Designing a minibinder against the enamine deaminase RidA from Acinetobacter

The target is RidA, an enamine deaminase from Acinetobacter that clears reactive enamine intermediates from the cell. The binder is a minibinder of 64 residues. All structures here are computed models, and every effect on binding is an estimate from them that no experiment has yet tested.

Target sequence: MLNHTKSLIQIENPKTLYDPTQYAYSHMTRIRLKDVEEIIHIAGQGGEHLSGHMPFSFEQQCDGVFYNIQQALNIAQLDWANIAKMTILVVEHDRQKHLKLIACMRHYFQQNRFPACTLIPVQSLALPNMLIEIDATAYRFTPH

Starting design: MKKLTKNELLAKVKEIAELAKSGKANYPVTKEELEADVAFMIEIHGGPGLEEAESLAKKYLKKV

A model of the two together, with the target as the first chain:
Amino acid sequence: MLNHTKSLIQIENPKTLYDPTQYAYSHMTRIRLKDVEEIIHIAGQGGEHLSGHMPFSFEQQCDGVFYNIQQALNIAQLDWANIAKMTILVVEHDRQKHLKLIACMRHYFQQNRFPACTLIPVQSLALPNMLIEIDATAYRFTPH
Amino acid sequence: MKKLTKNELLAKVKEIAELAKSGKANYPVTKEELEADVAFMIEIHGGPGLEEAESLAKKYLKKV
């Protein structure tokens, strides 16, 4: 039986700032250190299969990135709600790639509870044909 | 992860195949690469309850 830790990440989107949920991010995620058992850093994930195969299209690579983050979360016995921060690197970013990314974020993060995110357009990434890379920081909270 | 419907899975397979047919200069997409793309897509989105759709997807690829 997989035991997923309840998230105590506090989403803070003040009304004095633009509504960030239109772009699937939050302005601030707050974590009280007294509630934290572990901090888990998930290294940047590309869209590659376990075999090393890199899908051709941005759309497939984006799906693959989120699949790979899910595998890391599963090993840590955590959920998407335990991710507080992401950095998103996109080769030759454009509107269509942004829309795909937003759709993926909405699929995995429920009820508009998005992490704090920075999206960075880049010229290239570490692997051939790599079009997207995402890292994440997650928190395991002490059981109540 | 939200599970895809049968029709959504098949639509993704067709989308991948159409992209491969479009071709990009300097990077030919082989049948082996197309099959690997689709196999990974099925790994991501397939699973229990989608076996018929997965079988149909494989038959579609043999025709492409």

In its modelled pose, the starting design lays two helices and the loop between them against the target. Helix 1 brings I16 and L19 to the target's Q60 and F56, while K12 forms a salt bridge with the target's D63. In the loop, Y27 and V29 also rest on F56. Helix 2 supplies the broadest contact, F40, which touches the target's E48, H49, P55, G64 and Y67. Around it, D37 hydrogen-bonds to H53, E43 to H49 and Y67, and H45 to D63. M1 reaches out to H107 and Y108 of the target.

Each variant below is built on the parent sequence, meaning the best design so far, and is compared with it.

1. The first variant combines three substitutions, L19M, E33D and L50D. Together they are predicted to be helpful, by a clear margin, and the variant becomes the parent sequence. The contacts do not explain why. L19 packs against the target's F56, whereas M19 makes only light contact with F56, S57 and E59. Residue 33 grazes H53 before and after, and residue 50, in helix 3, has no steady partner on the target either way. I16 and D37 even lose their packing on Q60. The gain belongs to the group, and no single substitution can claim it.

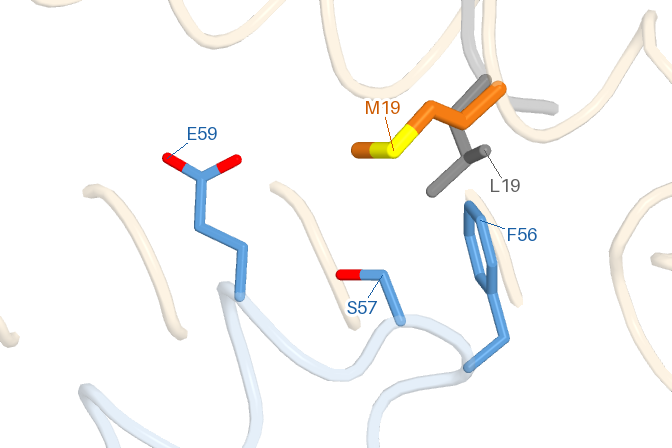
Close-up of L19M, with the old side chain in gray, the new one in orange and the target's F56, S57 and E59 in blue. Throughout, dashed lines are the polar contacts of just the one model drawn; only those that persist from model to model count as bonds in the text.

2. Next come K12E, Y27F and M41S. This combination is predicted to be strongly harmful: the model no longer places the binder reliably on the target, so the new side chains have no contacts to read. The parent sequence stays. In it, Y27 packs on the target's N129, M41 lightly touches Q60, and K12 has no steady contact. One possible reason is charge, since K12E puts a negative group in the region of the target's D63, the partner of K12 in the starting design. The three effects cannot be separated.

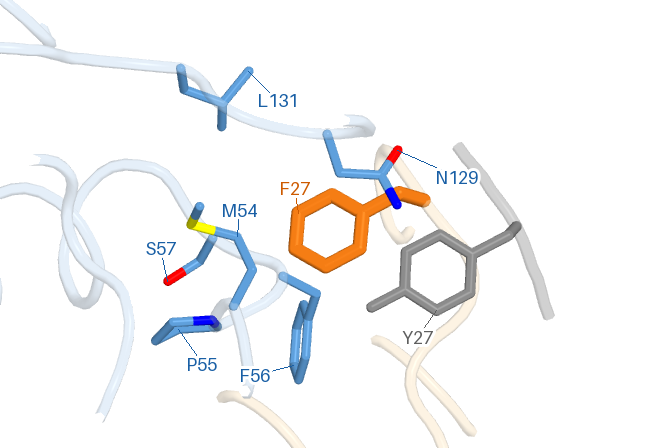
The Y27F variant laid onto the earlier design's pose, with the target's M54, P55, F56, S57, N129 and L131.

3. The third variant carries M1W, A20P and D33M, a set predicted to be harmful by a large margin, again with no dependable placement. The parent sequence is kept. There, M1 packs on the target's Q70, H107 and Y108, A20 on F56, and D33 brushes H53. A likely contributor is A20P, because proline tends to disrupt a helix and residue 20 lies in helix 1, but the test does not isolate it.

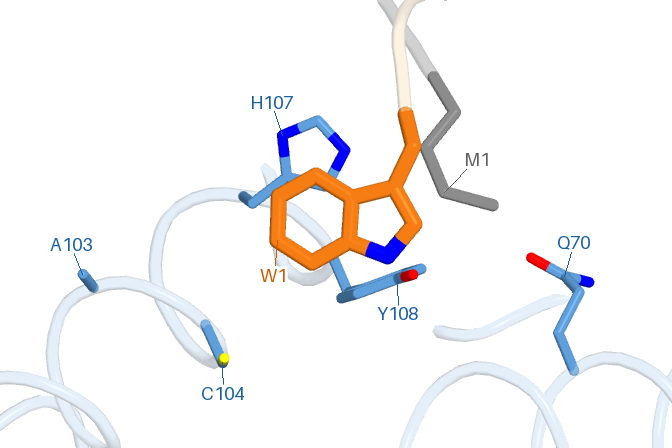
The M1W variant laid onto the earlier design's pose, with the target's Q70, A103, C104, H107 and Y108.

4. I16F, M19L and N26V are introduced together, and M19L restores the starting residue at position 19. The combination is predicted to be helpful, with a large gain, and it becomes the new parent sequence. L19 packs on the target's F56 and S57, where M19 touched them only lightly. N26 barely met N129, but V26 packs on F56, S57, N129 and L131, and its backbone pairs with that of F56. F16 packs on Q60, where I16 had packed on F56. Nearby, the side chain of Y27 gains a hydrogen bond to the backbone of M54, and D33 now packs on H53, while the backbone of D37 loses its hydrogen bond to Q60. Nonpolar valine probably suits F56 and L131 better than polar asparagine does, though the credit remains shared.

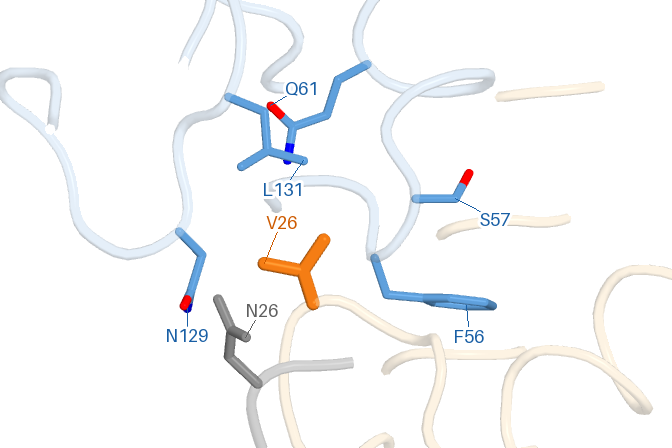
Close-up of N26V, with the target's F56, S57, Q61, N129 and L131.

5. A single substitution, E43M in helix 2, is predicted to be helpful, a clear but smaller step, and the variant becomes the parent sequence. E43 hydrogen-bonds to the target's H49 and Y67 and packs on Y67; M43 gives up those bonds and packs on H49. Elsewhere, F16 now packs on F56 as well as Q60, and D50 forms a hydrogen bond to H49. Perhaps an uncharged, flexible side chain is easier to bury here than a charged one. Since nothing else changes, the gain can be assigned to E43M.

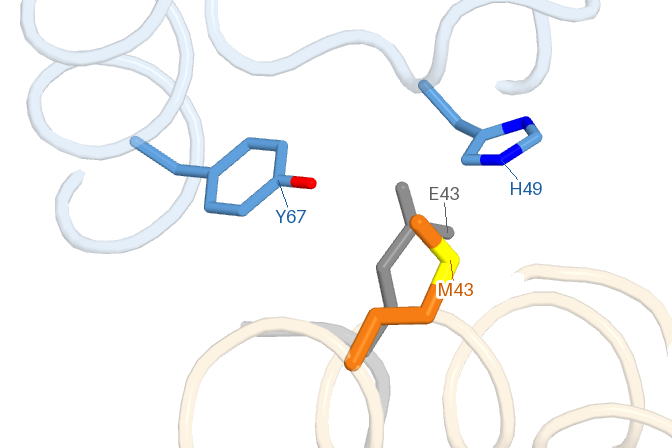
Close-up of E43M, with the target's H49 and Y67.

6. The sixth variant tests F16L, A36P and F40Y. As a group they are predicted to be strongly harmful, and confidence in the complex is lost. The parent sequence stands. In it, F16 packs on the target's F56 and Q60, A36 on H53, and F40 on E48, H49, P55, G64 and Y67. A36P may matter most, as it sets a proline within helix 2, yet the other two substitutions also alter contact residues and could share the blame.

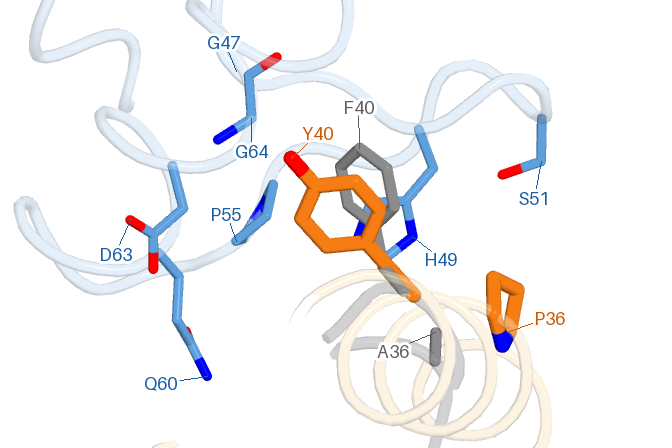
Close-up of F40Y and A36P, with the target's G47, H49, S51, P55, Q60, D63 and G64.

7. With K2R, L19V and Y27I, the outcome is again predicted to be harmful, and severely so; the parent sequence is retained. K2 packs on the target's H107 and L19 on F56. Y27 packs on P55, F56 and N129, and its side chain hydrogen-bonds to the backbone of M54. Isoleucine cannot make that hydrogen bond, which offers a plausible reason. No trustworthy pose shows what replaces it, and the three changes remain entangled.

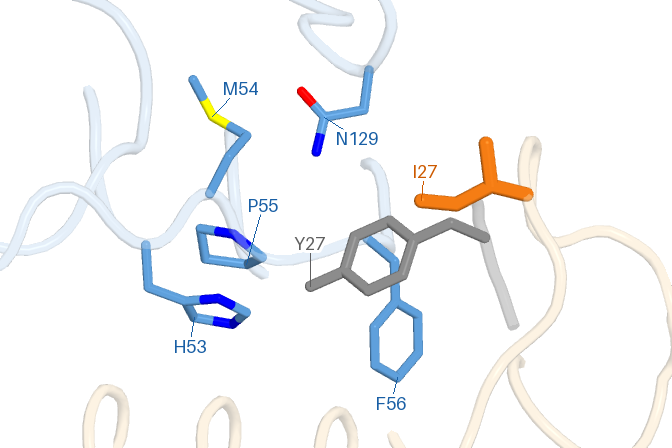
Close-up of Y27I, with the target's H53, M54, P55, F56 and N129.

8. D33F is tested alone. It is predicted to be strongly harmful, leaving no reliable pose, so the parent sequence does not change. D33, in helix 2, packs on the target's H53. Phenylalanine removes the negative charge beside that histidine, and this may be what the site misses. Here the loss does trace to one residue.

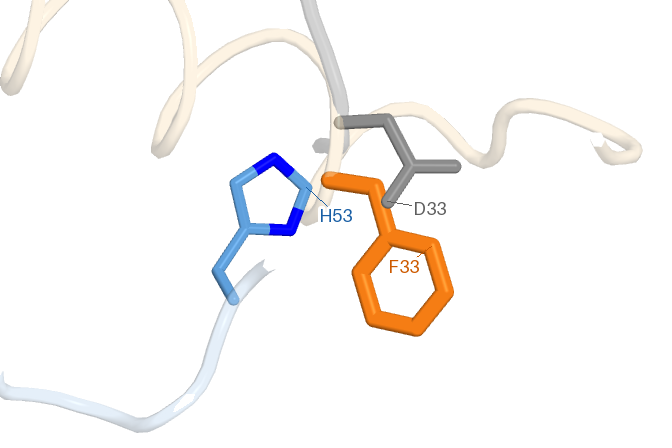
Close-up of D33F, with the target's H53.

9. A20G, V26A and L34R form the ninth variant, predicted to be harmful to a large degree. The parent sequence carries on. A20 and L34 both pack on the target's F56, and V26 covers F56, S57, N129 and L131 while its backbone pairs with F56. L34R would bring a positive charge to a spot where a nonpolar side chain meets an aromatic ring, a probable source of trouble. Trimming V26 to alanine also removes packing surface, and the test cannot rank the two.

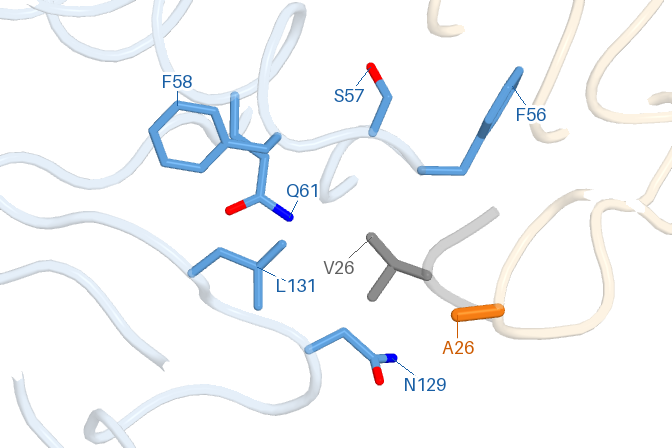
The V26A variant laid onto the earlier design's pose, with the target's F56, S57, F58, Q61, N129 and L131.

10. F40R, a lone substitution in helix 2, is predicted to be strongly harmful, and the modelled complex becomes uncertain. The parent sequence remains. F40 packs on the target's E48, H49, P55, G64 and Y67, more target residues than any other binder side chain reaches. Arginine swaps a nonpolar aromatic ring for a charged chain, which probably suits this spot poorly, even with E48 close by.

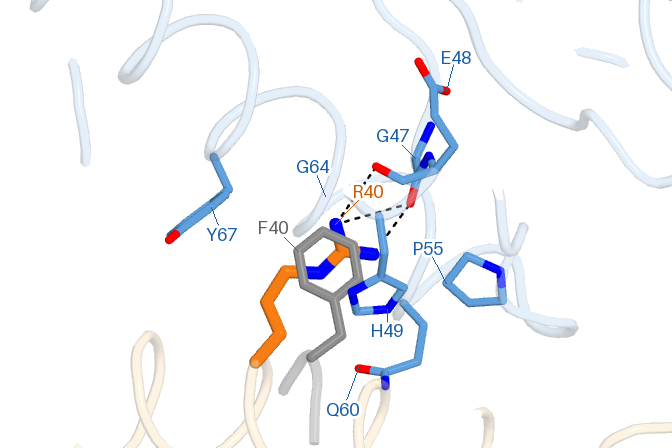
Close-up of F40R, with the target's G47, E48, H49, P55, Q60, G64 and Y67.

11. M1F, V26P and V29L all fall in loops. The set is predicted to be harmful by a wide margin, and the parent sequence is unchanged. M1 makes only slight contact with the target's H107, V29 packs on F56, and V26 combines its broad packing with the backbone pairing to F56. Proline is rigid and lacks a backbone N-H, so V26P may disturb that pairing. Because the three were tried together, M1F and V29L cannot be cleared.

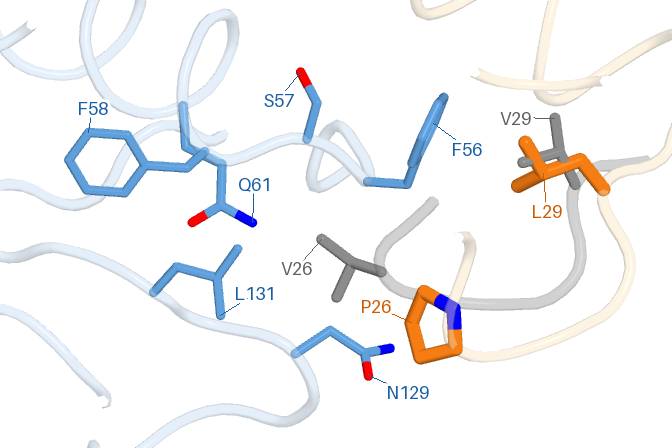
Close-up of V26P and V29L, with the target's F56, S57, F58, Q61, N129 and L131.

12. M1S, F16W and F40L come next, and together they are predicted to be strongly harmful, with no confident placement on the target. The parent sequence is kept. M1 only grazes the target's H107, F16 packs on F56 and Q60, and F40 fills its site among E48, H49, P55, G64 and Y67. Leucine is nonpolar like phenylalanine but has no aromatic ring, which may be part of the loss. F16W changes a second contact at the same time, so the cause stays open.

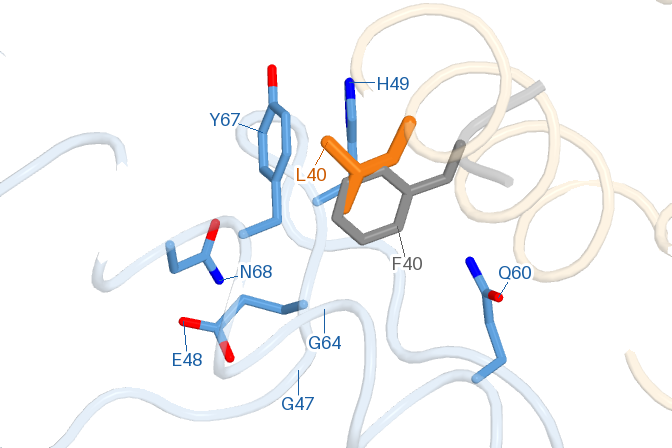
The F40L variant laid onto the earlier design's pose, with the target's G47, E48, H49, Q60, G64, Y67 and N68.

13. L19F, on its own, is predicted to be harmful, though less drastically: the complex is still modelled with a readable interface. The parent sequence holds its place. L19 packs on the target's F56, and F19 packs on both F56 and S57, but V26 loses its own packing on S57. The larger ring may crowd its neighbor. These contacts shift so little that they explain the result only in part.

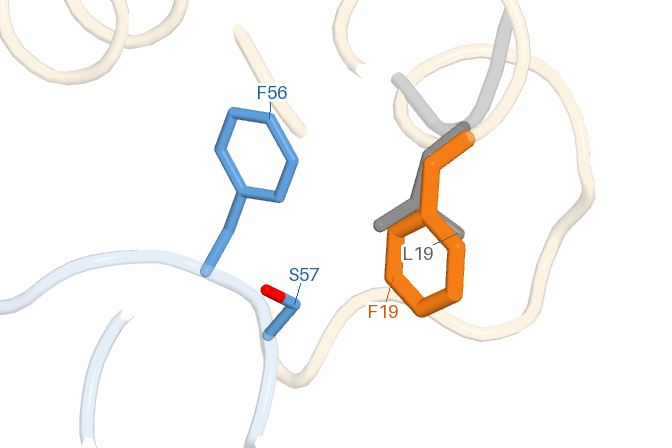
Close-up of L19F, with the target's F56 and S57.

14. F16Y is also a single substitution and is likewise predicted to be harmful, to a moderate extent. The parent sequence stays. F16 packs on the target's F56 and Q60. Y16 keeps the packing on Q60 and adds a hydrogen bond to it, but loses F56. The added hydroxyl makes the ring more polar, which probably favors Q60 at the expense of the aromatic contact.

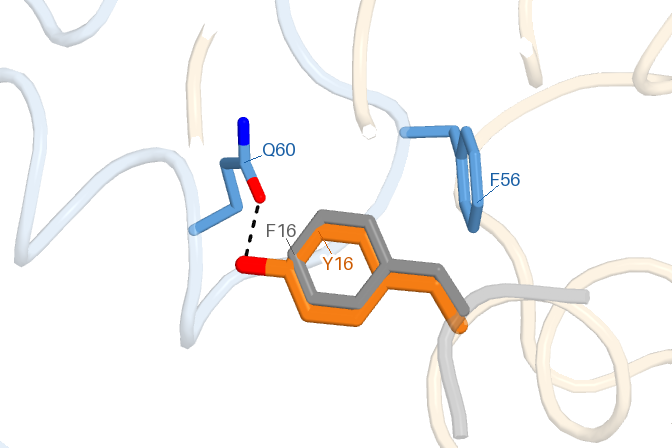
Close-up of F16Y, with the target's F56 and Q60.

15. L19Y, A25P and Y27R are combined, and the result is predicted to be strongly harmful, with the pose no longer dependable. The parent sequence persists. L19 and A25 pack on the target's F56, while Y27 spans P55, F56 and N129 and hydrogen-bonds to the backbone of M54. Y27R replaces an aromatic ring with a positive charge, a likely burden, although any of the three could contribute.

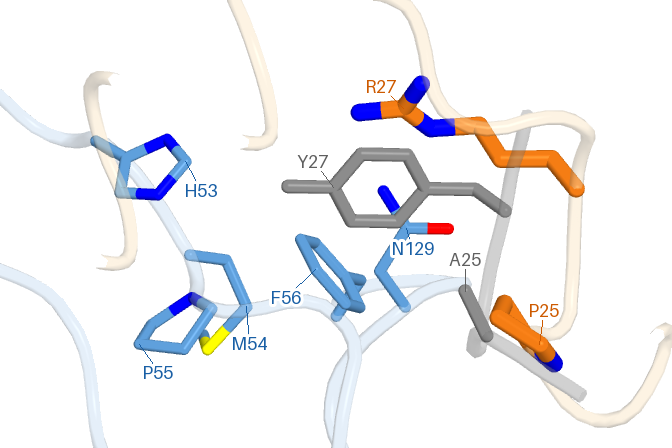
Close-up of Y27R and A25P, with the target's H53, M54, P55, F56 and N129.

16. D37Y stands alone in helix 2. It is predicted to be harmful, and strongly, so the parent sequence is not replaced. The side chain of D37 hydrogen-bonds to the target's H53 and to the backbone of F56, and it packs on H53, P55 and F56. Tyrosine is far bulkier and has no carboxylate to hold those bonds, which is the probable reason the modelled interface is lost.

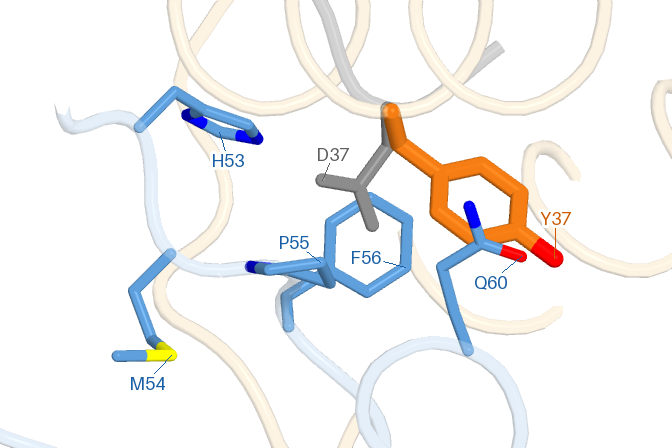
The D37Y variant laid onto the earlier design's pose, with the target's H53, M54, P55, F56 and Q60.

The best design overall is the fifth variant, predicted to be far better than the starting design. It differs from the start by I16F, N26V, E33D, E43M and L50D.

Final design: MKKLTKNELLAKVKEFAELAKSGKAVYPVTKEDLEADVAFMIMIHGGPGDEEAESLAKKYLKKV

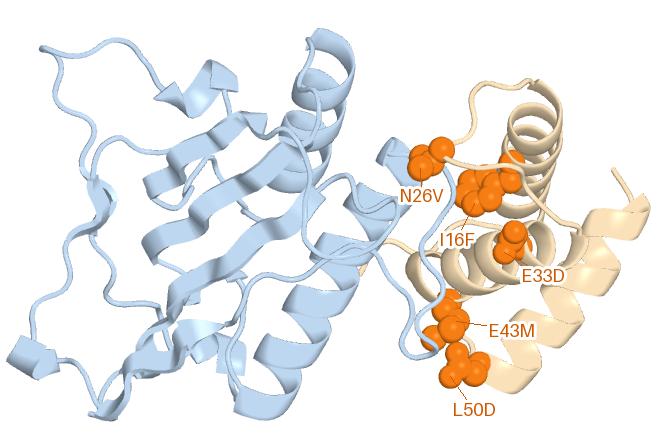
The whole final complex, with the target in pale blue, the binder in pale orange and the side chains that differ from the start as orange spheres.

What this target wants from a binder, as far as the predictions show, is a nonpolar surface around its F56, framed by a few well-placed polar groups. At position 16 they favor phenylalanine: tyrosine alone is worse, and leucine and tryptophan appear only in harmful combinations. At 19 they favor leucine, since phenylalanine alone is worse; methionine did occur in a helpful group, but a larger gain came in the group that restored leucine. Valine at 26 arrived with that same gain, and alanine and proline there were tested only in harmful sets.

Position 40 calls for phenylalanine, facing the target's H49, P55 and Y67. Arginine alone is strongly harmful, while tyrosine and leucine did poorly in company. Methionine at 43, beside H49, is the one gain assigned to a single substitution.

Polar groups matter where they have a partner. The predictions favor aspartate at 33 and 37, near the target's H53, as an aromatic replacement at either is strongly harmful by itself. They also favor tyrosine at 27, bonded to the backbone of M54, though its replacements were never tested alone.

The patterns to avoid are charge against F56 or in the F40 site, and large aromatic side chains at 33 and 37. Proline in the helices or the connecting loop is best avoided too, with less certainty, because it was always tried alongside other substitutions.